# Antibody Fv mutations against a DUF1870 family protein

The binder covered a mostly helical surface of a DUF1870 family protein from Enterobacteriaceae, along with nearby loops. All structures and binding effects described here came from computational prediction, not experiment.

Target, possibly a single domain: MNALELQAIRHIFAMTVEESARYIARDDNVVAWQQWEKGEREIPDDIVRICSEMKAKRKLRINAIIDKIKGVLEILCHSSNI

Starting Fv: VH: EVQLVESGGGLVQPGGSLRLSCAASGFTISDADIHWVRQAPGKGLEWVGWISIRYGDTDYADSVKGRFTISADTSKNTAYLQMNSLRAEDTAVYYCARLNNYTAYWGQGTLVTVSS VL: DIQMTQSPSSLSASVGDRVTITCRASQDIDDLLAWYQQKPGKAPKLLIYSASTLASGVPSRFSGSGSGTDFTLTISSLQPEDFATYYCQQRFESLFTFGQGTKVEIK

The predicted pose of the binder on its target:
């Protein structure tokens, strides 16, 4: 995971740097998170793991929603001859 | 250059205890997740447990939970596996590894034999 | 726990053969799957991470595919140095569980 990928995950979750530092990194300030997003320091393994899990779980939830929507559309098309 | 070196393996009686060391060089373990993985003779890889050193988070496989403890000493750049109440089925080569979703660095392993 | 099931448990092949190994997860793990090669007396070596991305220094004859529950490792043209045991590992959640392994032997 590089600095740009870390920043993209934070934006996808609509989190500020302050929120990401506090809730993901469990830090009381933004210094380390800013360094990771600037590429000034290697991203720690726990941050890589937590962010990768967040990204994967988000994708699974989106796919489950899409499958549910497709099922509803199939029912509606059968019922209404669309 | 990234290296992990296990030590402390040997012969131990059932019910005994043994502490393995995982000495790291080429990186600072304070930012690492260190895993222990074992391989019984002629068998596959079995995940044992891990420590996320930045906050000291640990977790263990059910087969070792309550008997094994993973710790780290960042001043020595070393992780440890404390094994208590050892059983014959704990006989294996024990590896330490730095794992994340993108990389894997493994030690060479140390043999633990639990035999009466 | 996420269980990983590899198939086959062993196979025999000749140099130049195309080899395919499969791994099935007991639940959807997205693409958070790694493949390892292990030779006797050696530590495992990372081949593939994120289901399909080659690790640094790994020959291009290795490829990975799949997402969700079904994953495949392919060796396009088997070389003498590729006779080894191969493992998949899930990295979706803690307890980074391994498949039981697939031994690739000389025919």
């Amino acid at each position: 995971m590089n600095a740009l990928e870390l920043q993209a995950i934070r934006h996808i979750f609509a989190m500020t740097v302050e929120e990401s530092a506090r809730y993901i990194a469990r830090d009381d300030n933004v210094v380390a998170w800013q360094q990771w997003e600037k590429g000034e320091r290697e991203i720690p393994d726990d941050i890589v793991r937590i962010c990768s899990e967040m990204k994967a779980k988000r994708k699974l939830r989106i796919n489950a929603i899409i499958d549910k929507i497709k099922g509803v559309l199939e029912i509606l098309c059968h019922s209404s001859n669309i | 250059e990234v290296q992990l070196v296990e030590s402390g393996g040997g012969l131990v009686q059932p019910g005994g205890s043994l502490r393995l060391s995982c000495a790291a060089s080429g990186f600072t373990i304070s930012d690492a997740d260190i895993h222990w993985v074992r391989q019984a003779p002629g068998k596959g890889l079995e995940w044992v447990g891990w420590i996320s050193i930045r906050y000291g988070d640990t977790d263990y496989a059910d087969s070792v939970k309550g008997r094994f403890t993973i710790s780290a000493d960042t001043s020595k750049n070393t992780a440890y596996l404390q094994m208590n109440s050892l059983r014959a089925e704990d006989t294996a080569v024990y590896y330490c590894a730095r794992l994340n979703n993108y990389t894997a660095y493994w030690g060479q392993g140390t043999l633990v034999t639990v035999s009466s | 726990d996420i269980q990983m099931t590899q198939s086959p448990s062993s196979l025999s092949a000749s140099v130049g053969d195309r080899v395919t190994i499969t791994c099935r997860a007991s639940q959807d793990i997205d693409d958070l799957l790694a493949w390892y090669q292990q030779k006797p007396g050696k530590a495992p070596k990372l081949l593939i991470y994120s289901a399909s991305t080659l690790a640094s220094g790994v020959p291009s004859r290795f490829s990975g595919s799949g997402s969700g529950t079904d994953f495949t490792l392919t060796i396009s043209s088997l070389q003498p140095e590729d006779f080894a045991t191969y493992y998949c590992q899930q990295r979706f959640e803690s307890l980074f569980t391994f498949g039981q392994g697939t031994k690739v032997e000389i025919k």

Residues were numbered sequentially along each chain, with binder positions marked VH or VL.

## VL D28I

VL D28 lay against target L60. The bottom line on D28I was no change in predicted binding. Isoleucine kept the contact, apparently gaining nothing from its hydrophobicity, and was not adopted.

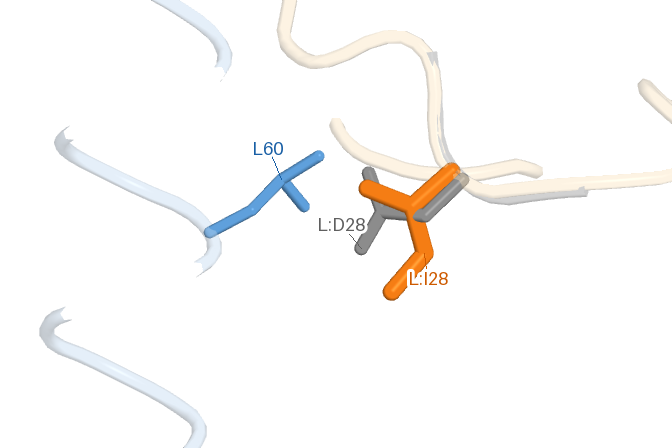
VL D28I beside target L60, with the old side chain gray, the new one orange and target residues blue. Here and below, any dashes link polar atoms that lie close in one sampled model; the description keeps to bonds found in a majority of the models.

## VH R54G

VH R54 formed salt bridges with target D27 and D46, hydrogen-bonded to the A25 backbone and touched P44 and I47. R54G amounted to a predicted downgrade. No reliable pose emerged, probably because glycine had no side chain to fill this acidic site.

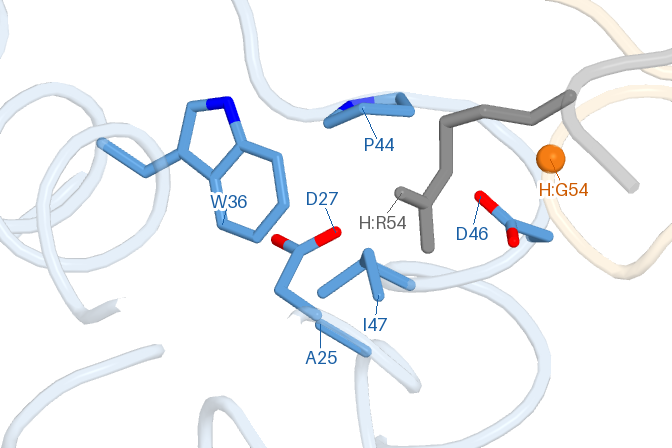
VH R54G, overlaid on the earlier pose, with target A25, D27, P44, D46 and I47.

## VH R54H

Histidine replaced the same arginine bridging target D27 and D46. The mutant was expected to bind far less avidly than the working design. Its placement was uncertain; shorter and mostly neutral, histidine presumably could not engage both carboxylates.

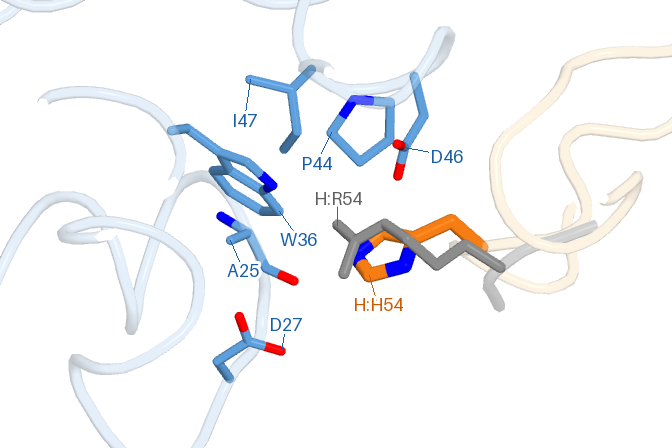
VH R54H, overlaid on the earlier pose, with target A25, D27, P44, D46 and I47.

## VH R98P and VL D30G

VH R98 paired with target E42 and D45, while VL D30 paired with target K59 and touched A56. The double mutant was modelled as a much weaker binder, without a dependable pose. Losing salt bridges on both chains was a plausible cause, though neither mutation was tested alone.

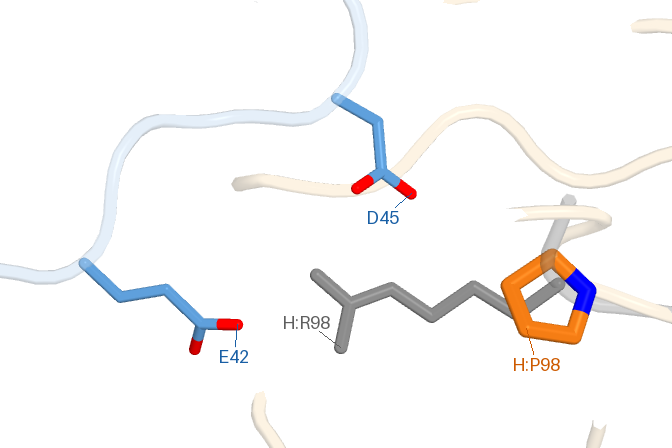
VH R98P, overlaid on the earlier pose, with target E42 and D45.

## VL F92Q

VL F92 rested on target A56, K57 and L60. Predicted affinity went down with F92Q. The complex could not be modelled confidently, but a polar amide likely suited this patch of hydrocarbon poorly.

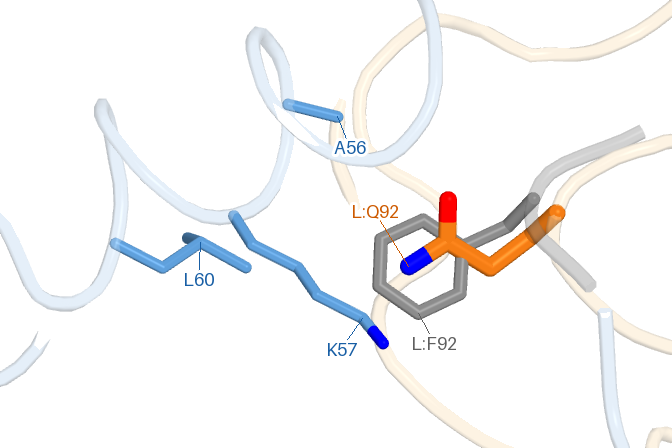
VL F92Q with target A56, K57 and L60.

## VH R98M and VH L99F

VH R98 bridged target E42 and D45, and VH L99 only grazed D45. The upshot was much poorer predicted binding, with no trustworthy pose. Methionine lacked the charge for those bridges, although the bulkier phenylalanine may also have contributed.

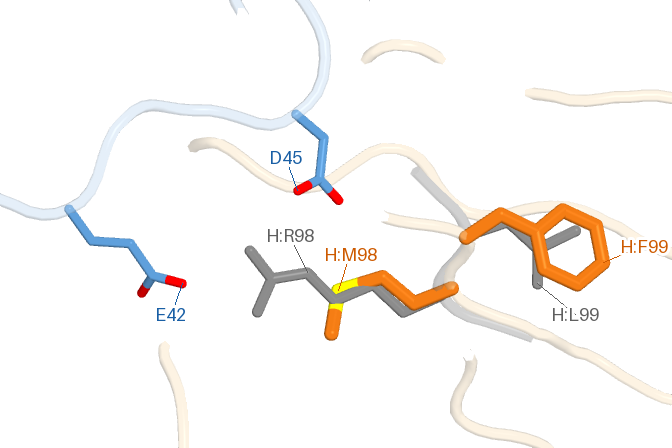
VH R98M and L99F, overlaid on the earlier pose, with target E42 and D45.

## VH D31N

VH D31 formed a salt bridge with target R41, touched P44 and shared a backbone hydrogen bond with D45. D31N counted as a predicted upgrade and became the working design. Asparagine lost the salt bridge and kept the rest, so contacts alone did not explain the gain. Removing a negative charge near target E42, D45 and D46 may have helped.

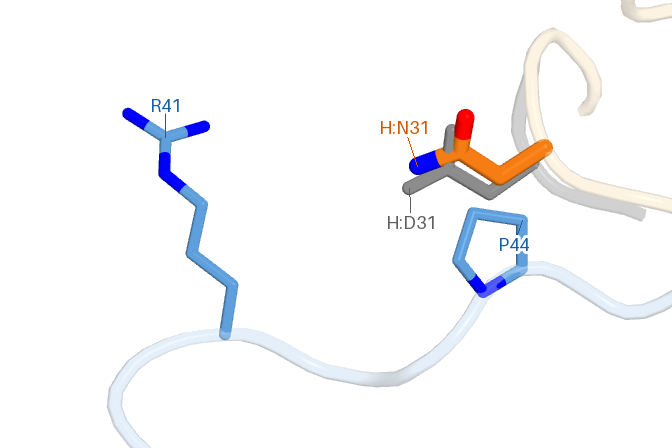
VH D31N with target R41 and P44.

## VH N100Y and VL F92Y

VH N100 hydrogen-bonded to target D45, and VL F92 lay on target A56, K57 and L60. This mutant was expected to bind far more weakly than the working design.

VL Y92 kept the same partners. VH Y100 touched target D45 and R49 but lost the hydrogen bond, while VH N101 let go of target S52 and VH Y102 of target V48. The larger ring at VH 100 may have displaced the loop, though the mutations were not separated.

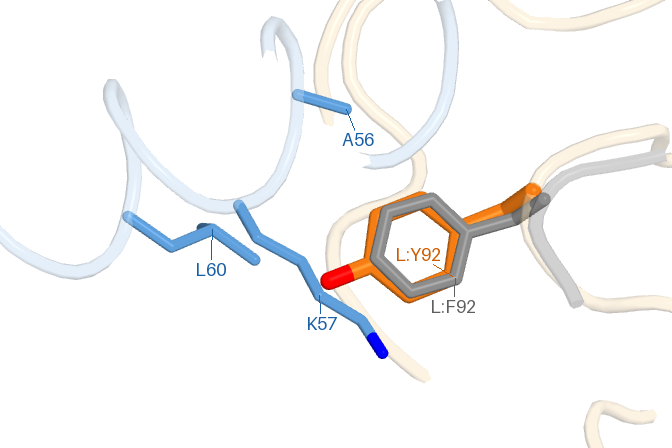
VL F92Y with target A56, K57 and L60.

## VH Y102W

VH Y102 sat against target M1 and V48. In the modelled complex, Y102W appeared to be a weaker binder. Tryptophan retained only M1, suggesting that its larger ring fitted poorly beside V48.

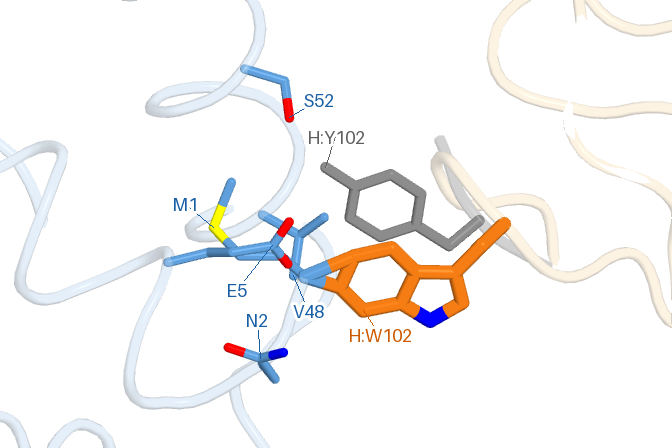
VH Y102W with target M1, N2, E5, V48 and S52.

## VH S52D and VH Y102V

VH S52 hydrogen-bonded to target R49, and VH Y102 covered target M1 and V48. Predicted affinity fell sharply, and the pose was unresolved. Aspartate may have been repelled by target D46, valine may have been too short, or both.

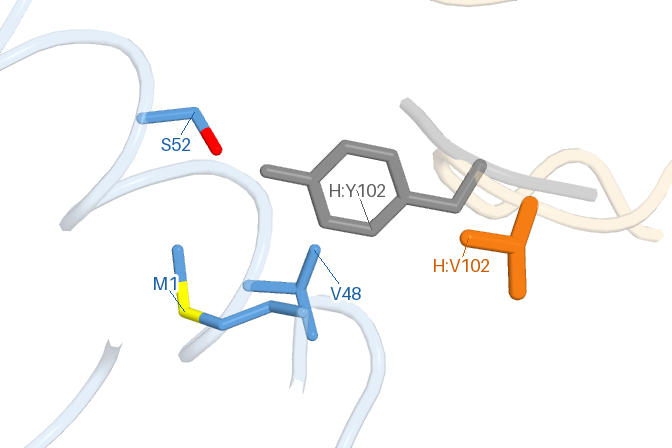
VH Y102V, overlaid on the earlier pose, with target M1, V48 and S52.

## VH D33T

VH D33 formed a salt bridge with target R49 and contacted D45, partly through a backbone hydrogen bond. The bottom line on D33T was poorer predicted binding.

Threonine kept the D45 contacts but lost the bridge. VH S52 switched from target R49 to D46, and VH R54 lost its bonds to target A25 and D46. Despite some new packing nearby, the carboxylate seemed important for holding this network together.

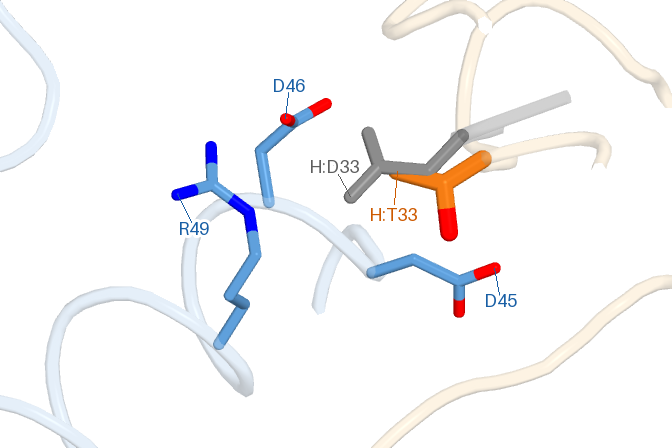
VH D33T with target D45, D46 and R49.

## VH R98N

VH R98, the partner of target E42 and D45, was this time mutated alone. R98N was a large predicted downgrade and gave no credible pose. As with proline and methionine, the missing positive charge was the likely problem.

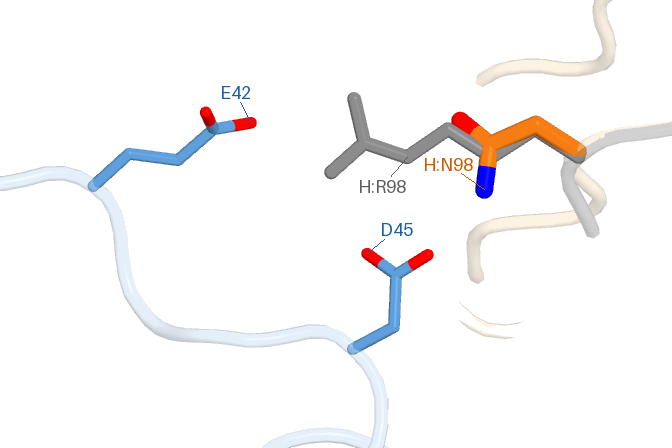
VH R98N, overlaid on the earlier pose, with target E42 and D45.

## VH R54E and VH Y55W

VH R54 bridged target D27 and D46, while VH Y55 lay against target A25 and R26 and hydrogen-bonded to their backbone. The mutant was expected to bind far less tightly than the working design. No pose was convincing. Glutamate between two aspartates was probably repelled, and tryptophan's share remained unknown.

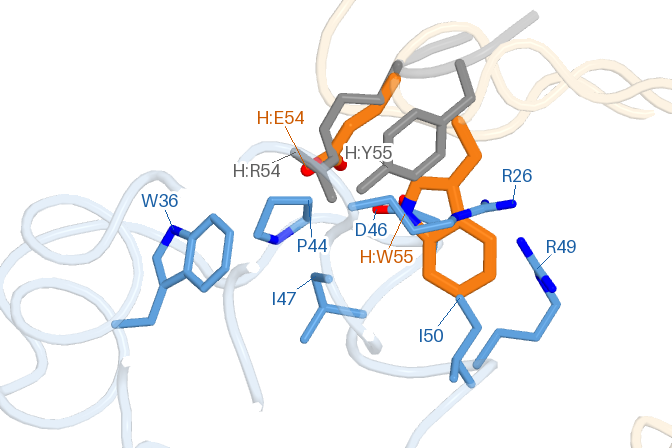
VH R54E and Y55W, overlaid on the earlier pose, with target R26, P44, D46, I47 and R49.

## VH N101S

In the working design, VH N101 hydrogen-bonded to target S52. N101S was modelled as a weaker binder. Serine kept that bond, so the contacts offered no clear explanation.

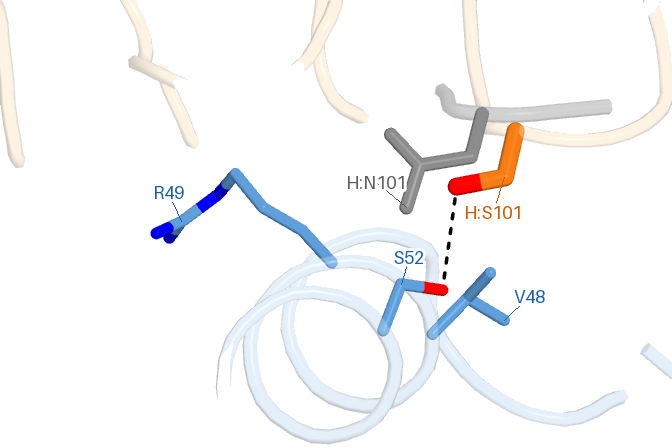
VH N101S with target V48, R49 and S52.

## VH Y55R

VH Y55 packed against and hydrogen-bonded to target A25 and R26. Predicted affinity went up with Y55R, and the mutation was carried forward.

Arginine formed a salt bridge with target D46, hydrogen-bonded to the I24 backbone and touched R26 and I50. These gains apparently outweighed its closeness to positively charged target R26 and R49, and the loss of the bridge from VH R54 to target D27.

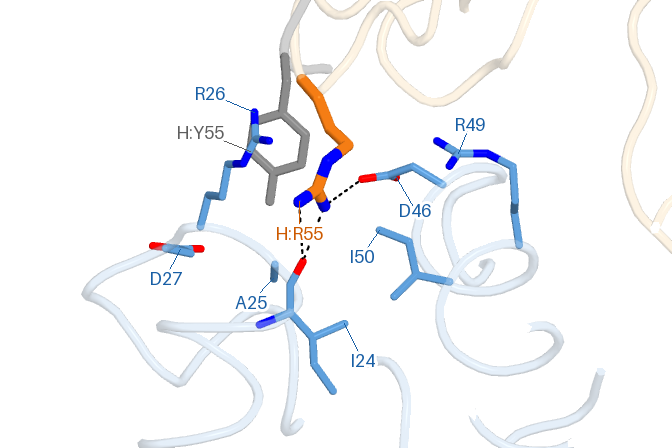
VH Y55R with target I24, A25, R26, D27, D46, R49 and I50.

## VL F92L

VL F92 spanned target A56, K57 and L60. With F92L, predicted binding was essentially unaffected. Leucine reached only K57; given the glutamine result, hydrophobic character may have mattered more than coverage. Phenylalanine was retained.

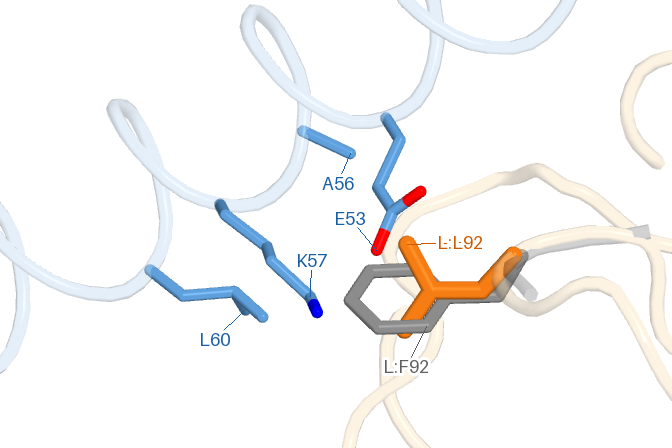
VL F92L with target E53, A56, K57 and L60.

## VH S52T and VH N101P

VH S52 hydrogen-bonded to target R49, and VH N101 now rested on target V48. The pair was a predicted upgrade and joined the working design.

VH T52 packed against target D46, and VH P101 against target R49 and S52. VH D33 gained a hydrogen bond to the target D46 backbone, despite their like charges, while VH R55 lost target I24 and D46. Closer packing or a stiffer CDR-H3 may have helped, but neither mutation could be credited alone.

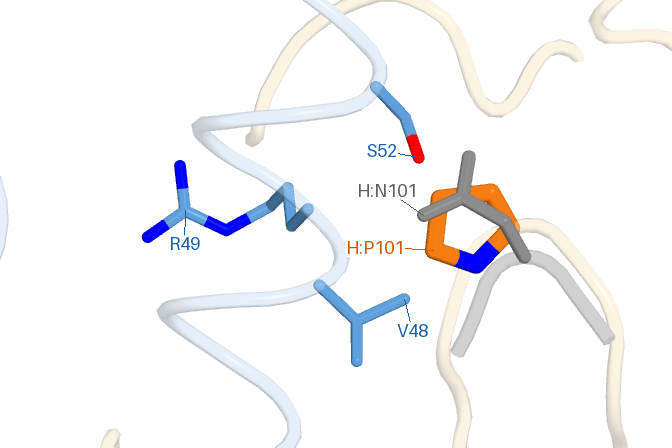
VH N101P with target V48, R49 and S52.

## The resulting design

The best design carried VH D31N, S52T, Y55R and N101P, with VL unchanged. Its interface was modelled confidently, and it was predicted to bind far better than the starting Fv.

Final Fv: VH: EVQLVESGGGLVQPGGSLRLSCAASGFTISNADIHWVRQAPGKGLEWVGWITIRRGDTDYADSVKGRFTISADTSKNTAYLQMNSLRAEDTAVYYCARLNPYTAYWGQGTLVTVSS VL: DIQMTQSPSSLSASVGDRVTITCRASQDIDDLLAWYQQKPGKAPKLLIYSASTLASGVPSRFSGSGSGTDFTLTISSLQPEDFATYYCQQRFESLFTFGQGTKVEIK

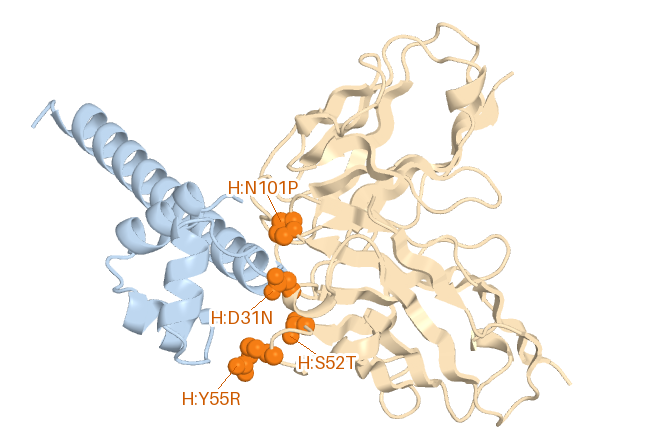
The whole final complex, with the target pale blue, the binder pale orange and mutated side chains as orange spheres.

## What the predictions favored

The predictions favored arginines facing the target's acidic residues: VH R54 at D27 and D46, and VH R98 at E42 and D45. Every mutant that replaced either fared worse. They also favored aspartate at VH 33 opposite target R49, and neutral asparagine over aspartate at VH 31. Arginine was preferred to tyrosine at VH 55, although its partners shifted between models.

Along the target helix, they favored tyrosine over tryptophan at VH 102, beside target V48, and a hydrophobic side chain at VL 92, near target K57. VH T52 and P101 were supported only as a pair. VH N100, bonded to target D45, looked worth keeping on less direct evidence, while VL 28 tolerated either aspartate or isoleucine.

The mutations to avoid were those that removed the central salt bridges, added bulk at VH 102, or put glutamine at VL 92 or serine at VH 101.